Side-chain replacements in an antibody Fv directed at V-type ATP synthase subunit F

The site on V-type ATP synthase subunit F from a Clostridiaceae bacterium posed the problem of recognizing a largely helical, highly polar surface. Acidic side chains lay among basic and neutral polar ones, with only a few aliphatic residues between them. A binder had to compensate for the water it displaced from these groups while fitting the contours of the helices.

Target sequence: MAKVGVVGDLDSVIGFRALGMDVRAVRGGDEARDALTQLIKEGAAIIFLTEPLASSVQDIMDEVAEKMLPAVILIPSAGAATSIGRDRLRQSVRRATGMDILKQKLERSTETENE

Starting Fv: VH: QVQLVQSGAEVKKPGSSVKVSCKASGYTFTYYSIHWVRQAPGQGLEWIGYIFALLDKIEYNQKFKDKATITADESTNTAYMELSSLRSEDTAVYYCARYSGRFDYWGQGTLVTVSS VL: DIQMTQSPSTLSASVGDRVTITCSASSSSNYLHWYQQKPGKAPKLLIYTASKLESGVPARFSGSGSGTEFTLTISSLQPDDFATYYCHQSYGNLYTFGQGTKVEVK

All structures and outcomes were computed from models of the complex, and none was measured. Residues are numbered sequentially along each chain; binder residues carry the prefix VH or VL, and unprefixed residues belong to the target. Each candidate was built on and compared with the reference, meaning the best design up to that point. In the starting model, the first two VH loops lay against the target around R33 to K41 and I60 to E66, while the third VH loop and the VL loops mainly met S55 to D59.

VH Y31F + VH L55V left the calculated standing unchanged and was not retained. In CDR-H1, phenylalanine kept the tyrosine's contacts with T37, Q38 and K41 but lost the contact with D34 and the backbone hydrogen bond to R33. In CDR-H2, valine still met E63 and added packing and a backbone hydrogen bond with K67. Elsewhere, Q58 exchanged its hydrogen bonds with VH Y99 and VL S90 for one with VL Y31. Gains and losses may have offset each other.

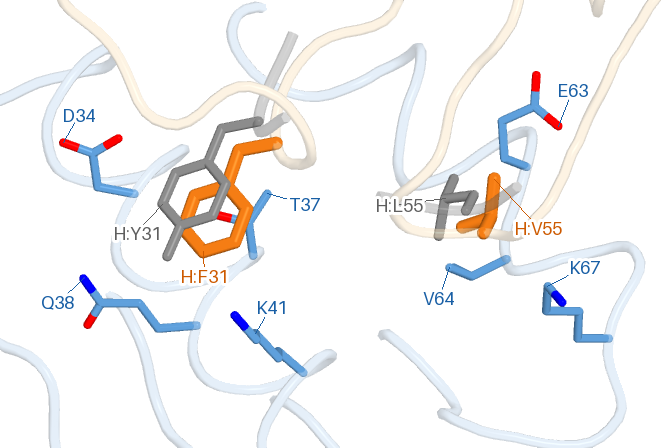
VH Y31F + VH L55V near D34, T37, Q38, K41, E63 and K67, with old side chains in gray, new ones in orange and target residues in blue. These views use one predicted model apiece and draw its polar contacts as dashes; the discussion ignores those that don't recur across predictions.

The calculation strongly disfavored VH F52V. The CDR-H2 phenylalanine had rested on I60, one of the site's few hydrophobic residues, and with valine the complex could not be modelled reliably. The short, branched side chain probably could not fill the space occupied by the ring.

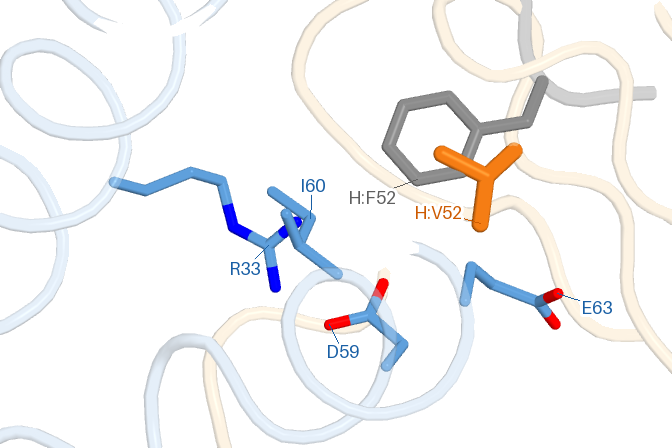
VH F52V with target residues R33, D59, I60 and E63.

VL Y31H was neither favored nor disfavored, and the reference stood. The CDR-L1 tyrosine had lain against S55 and Q58, whereas histidine only grazed Q58. VL T49 and VL K52 also lost hold of S55, but VH L54 reached I40 and VH L55 reached K67, which may have compensated.

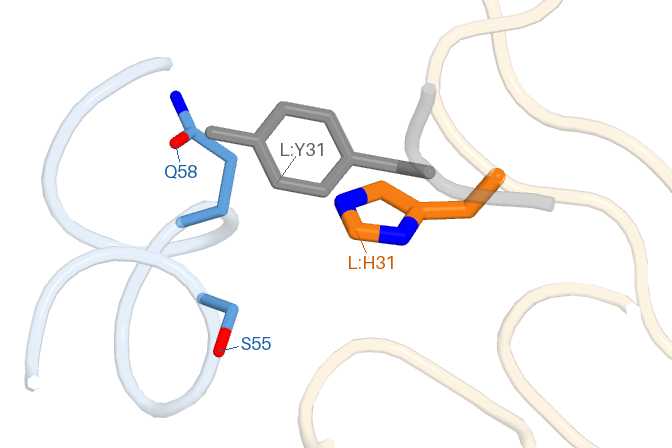
VL Y31H beside target residues S55 and Q58.

VH K57N likewise made no appreciable difference and was set aside. The CDR-H2 lysine had formed salt bridges with E63 and E66; asparagine packed against E63 and hydrogen-bonded to it. A neutral polar contact therefore seemed sufficient here.

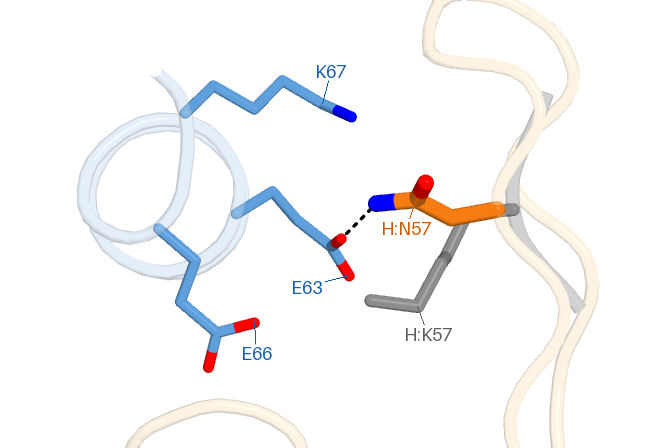
VH K57N with target residues E63, E66 and K67.

VH L55N + VL S90L was heavily disfavored by the calculation. The leucine had contacted E63 and the CDR-L3 serine had hydrogen-bonded to Q58, but the candidate gave no dependable binding geometry. Either a polar amide at a packing position or a bulky hydrocarbon in place of a small hydroxyl group could have been responsible.

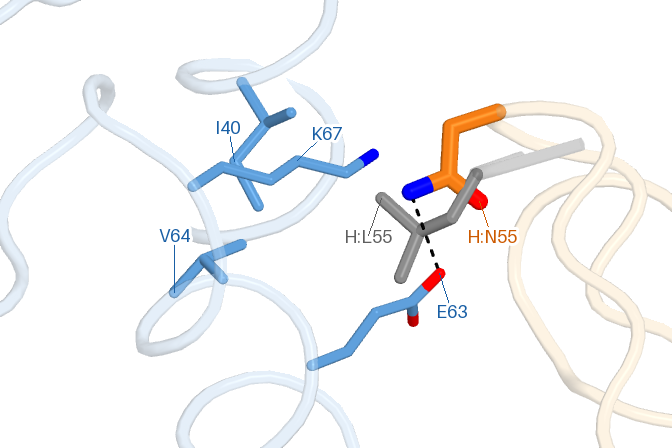
VH L55N with target residues I40, E63, V64 and K67.

VH Y32D + VH Y99K was also disfavored by a wide margin. In the reference, VH Y32 of CDR-H1 leaned on R33, and VH Y99 of CDR-H3 hydrogen-bonded to Q58 while touching D59. Although the new charges were nominally complementary to R33 and D59, the Fv could not be placed with confidence. This suggested that charge did not substitute for at least one of the rings.

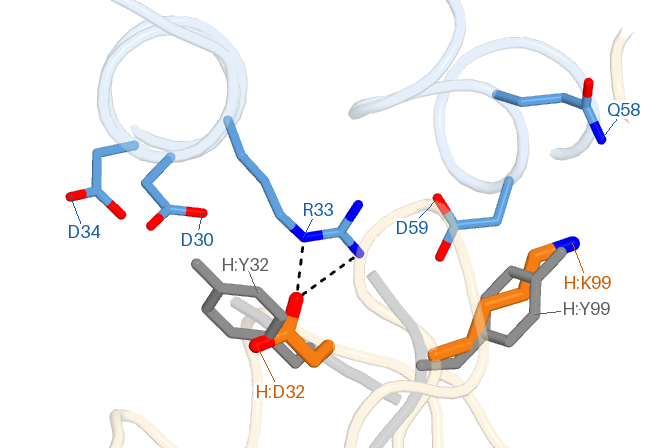
VH Y32D + VH Y99K among target residues D30, R33, D34, Q58 and D59.

The calculation weighed strongly against VH Y50W + VH G101S. VH Y50 of CDR-H2 had hydrogen-bonded to E63, and VH G101 of CDR-H3 had skimmed R33, S55, S56, Q58 and D59. No trustworthy complex emerged. Both replacements added bulk and one removed a bonding hydroxyl, so crowding or the lost bond was plausible, but their effects could not be separated.

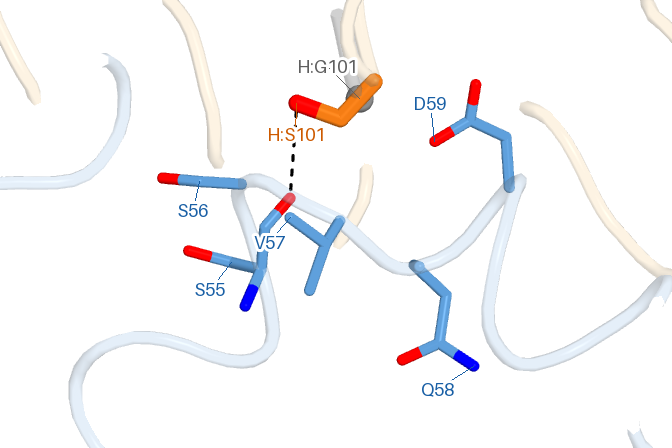
VH G101S beside the target segment from S55 to D59.

VL N93K was favored by the calculation and became the reference. The CDR-L3 asparagine had offered a hydrogen bond to E66, whereas lysine packed against both E63 and E66 and formed salt bridges with them. VH K57 gave up its own bridge to E63 but stayed in contact. A long, flexible cation apparently suited these neighboring glutamates better than a short amide did.

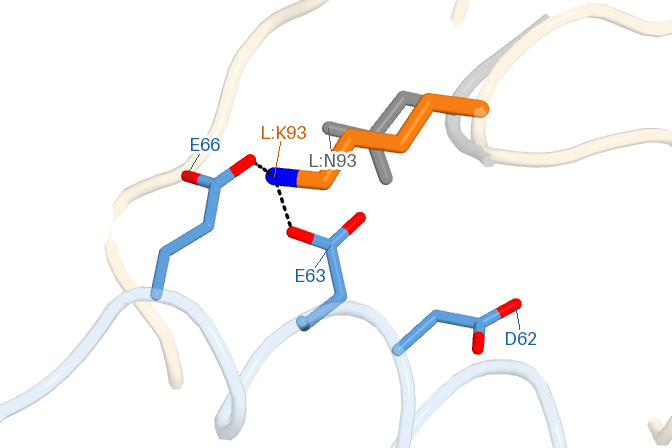
VL N93K with target residues D62, E63 and E66.

VL Y31F + VL K93N was disfavored, so the lysine stayed. The restored asparagine made only its hydrogen bond to E66, although VH K57 recovered its bridge to E63. Phenylalanine kept the tyrosine's contact with Q58 but not with S55. Given the preceding result, losing the lysine was a likely cause, though the phenylalanine may have contributed.

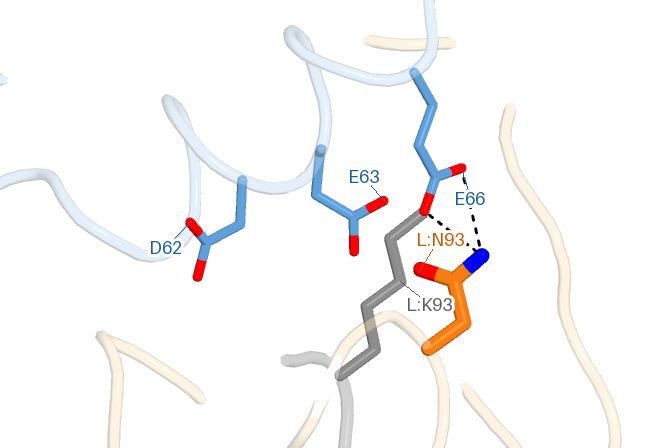
VL K93N with target residues D62, E63 and E66.

For VH L55K + VL Y31E, the calculated outcome was sharply unfavorable. Lysine lay against I40 instead of the leucine's partner E63, and it formed no salt bridge. Glutamate gave up the tyrosine's packing against S55 and Q58, only brushing S55. A charge beside a hydrophobic residue and an added carboxylate near an acidic helix could each have carried a cost.

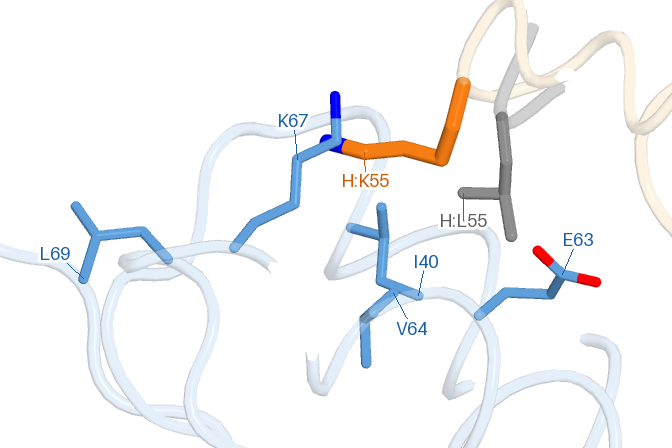
VH L55K with target residues I40, E63, V64, K67 and L69.

The calculation favored VH L54F, which was carried forward with VL N93K. At this CDR-H2 position leucine had touched T37 and K41; phenylalanine kept both and extended to I40. Elsewhere, D30 gained a hydrogen bond from VH Y32 and a salt bridge from VH R98, and VL T49 hydrogen-bonded to S55. The ring probably covered the nonpolar surface more fully, and it may also have shifted how the Fv was seated.

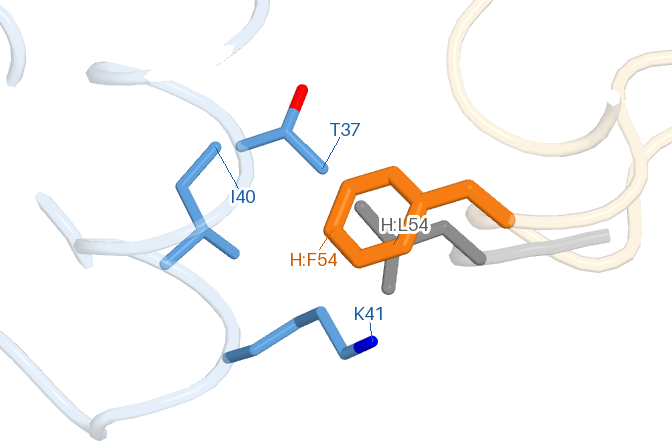
VH L54F with target residues T37, I40 and K41.

VL K52G had a neutral outcome and was not adopted. This CDR-L2 lysine had hydrogen-bonded to S55 in the starting model but now made only glancing contact with P52 and S55. Glycine made no persistent contact, consistent with a peripheral position that contributed little.

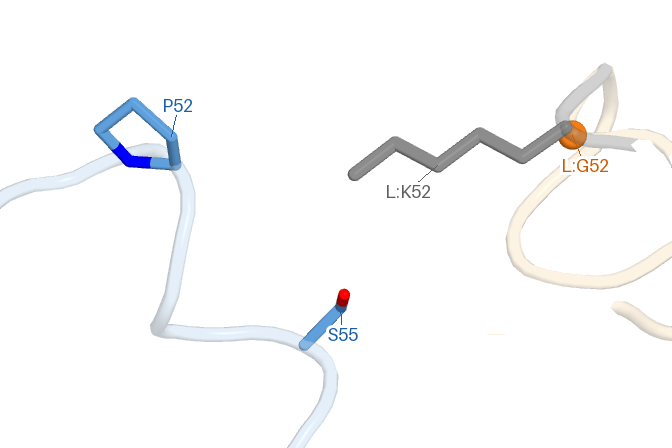
VL K52G near target residues P52 and S55.

With VL Y95R, the calculation again showed no preference, and the reference was kept. Tyrosine and arginine at this CDR-L3 position both scarcely reached D59, so the new charge yielded no salt bridge. Hydrogen bonds from VH Y99 to Q58 and from VL T49 to S55 disappeared; the contacts did not explain why this went unpenalized.

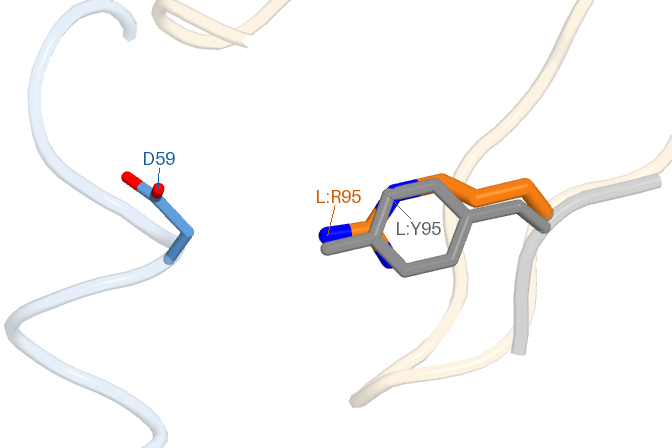
VL Y95R near target residue D59.

VH Y31I + VH L55F was favored, and both replacements entered the reference. Isoleucine preserved the backbone hydrogen bond to R33 and the contacts with D34 and T37, and it added packing against R33. Where leucine had met only E63, phenylalanine spread over I60, E63, V64 and K67. VH F52 also gained contact with E63, and VH K57 a salt bridge with E66. Broader nonpolar coverage was a plausible explanation, but neither replacement was tested alone.

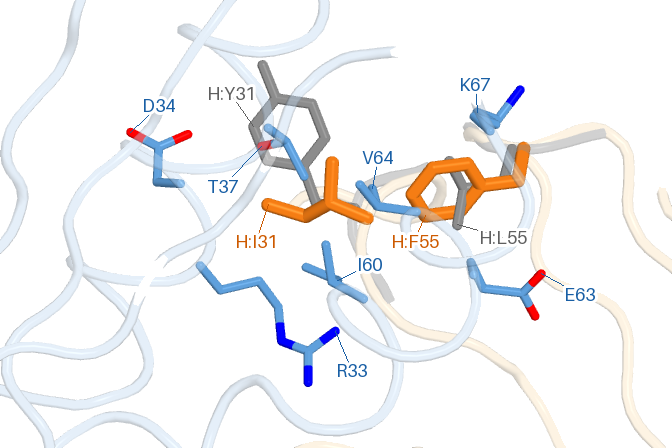
VH Y31I + VH L55F with target residues R33, D34, T37, I60, E63, V64 and K67.

VL Y31R came out level with this reference and was not kept. Arginine maintained the contact with Q58 and formed a salt bridge with D62, but the tyrosine's packing against S55 was lost, as was the VH Y99 hydrogen bond to Q58. A close approach between the like charges of VH D104 and D30 also disappeared. These changes appeared to cancel.

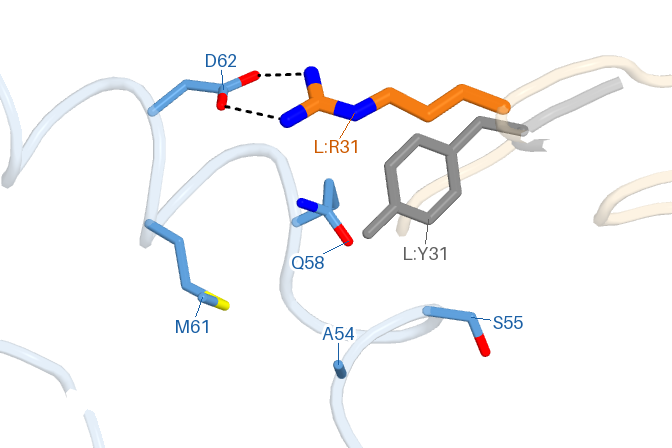
VL Y31R with target residues A54, S55, Q58, M61 and D62.

The calculation was indifferent to VH R102T, leaving the reference in place. The CDR-H3 arginine had only skirted S56, and threonine found no lasting partner on the target. VL K93 gained packing against E66, but little seemed to depend on the replaced side chain.

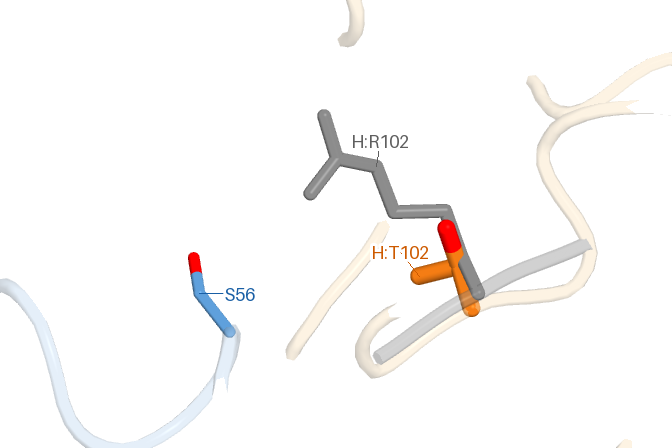
VH R102T near target residue S56.

VH F54Y + VL Y31F was neither favored nor disfavored and was not carried forward. The new VH tyrosine still packed against T37 and I40, though no longer against K41, and it hydrogen-bonded to the backbone of T37 and K41. The VL phenylalanine retained the contacts with S55 and Q58. The added bonds may only have repaid the cost of removing water from the hydroxyl, or the two replacements may have offset each other.

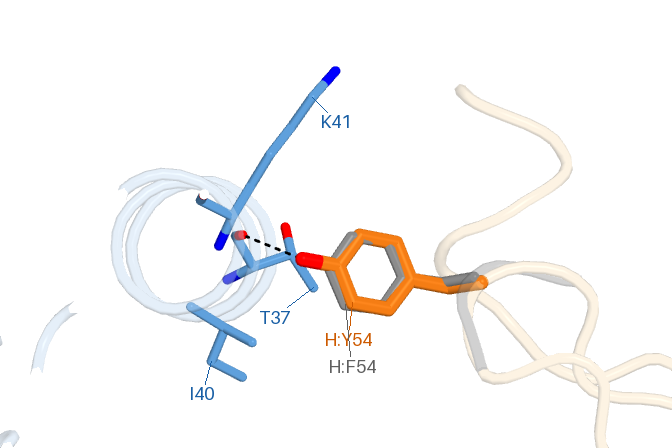
VH F54Y with target residues T37, I40 and K41.

The best design overall carried VH Y31I + VH L54F + VH L55F + VL N93K. The calculation strongly favored it over the starting Fv, and its interface was predicted with confidence.

Final Fv: VH: QVQLVQSGAEVKKPGSSVKVSCKASGYTFTIYSIHWVRQAPGQGLEWIGYIFAFFDKIEYNQKFKDKATITADESTNTAYMELSSLRSEDTAVYYCARYSGRFDYWGQGTLVTVSS VL: DIQMTQSPSTLSASVGDRVTITCSASSSSNYLHWYQQKPGKAPKLLIYTASKLESGVPARFSGSGSGTEFTLTISSLQPDDFATYYCHQSYGKLYTFGQGTKVEVK

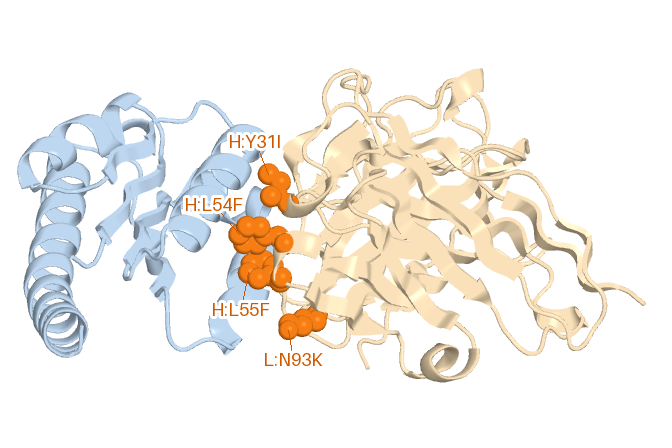
The whole final complex, with the target in pale blue, the binder in pale orange and side chains that differ from the start as orange spheres.

Taken together, the predictions favored an aromatic CDR-H2 bordered by polar contacts. VH F52 covered I60, VH F54 covered T37, I40 and K41, and VH F55 lay across I60, E63, V64 and K67, the last being favored jointly with VH I31 against R33, D34 and T37. The acidic pair E63 and E66 was better served by VL K93 than by asparagine. Around this core, the preferred design kept VH Y32 and VH R98 at D30, VH Y50 at E63 and VH Y99 at Q58, along with the small residues VH G101 and VL S90. VH K57, VH R102, VL K52 and VL Y95 each tolerated the replacement tried, and VL Y31 accepted histidine or arginine, all without predicted benefit.

The clearest change to avoid was shrinking VH F52. Paired replacements also argued, less specifically, against polar or charged side chains at VH position 55, charges in place of VH Y32 and VH Y99, an acid at VL position 31, and extra bulk at VH Y50, VH G101 or VL S90. Positive charge near an acidic residue was not enough by itself: the predictions favored a lysine that reached both E63 and E66, combined with large rings over the target's sparse hydrophobic surface.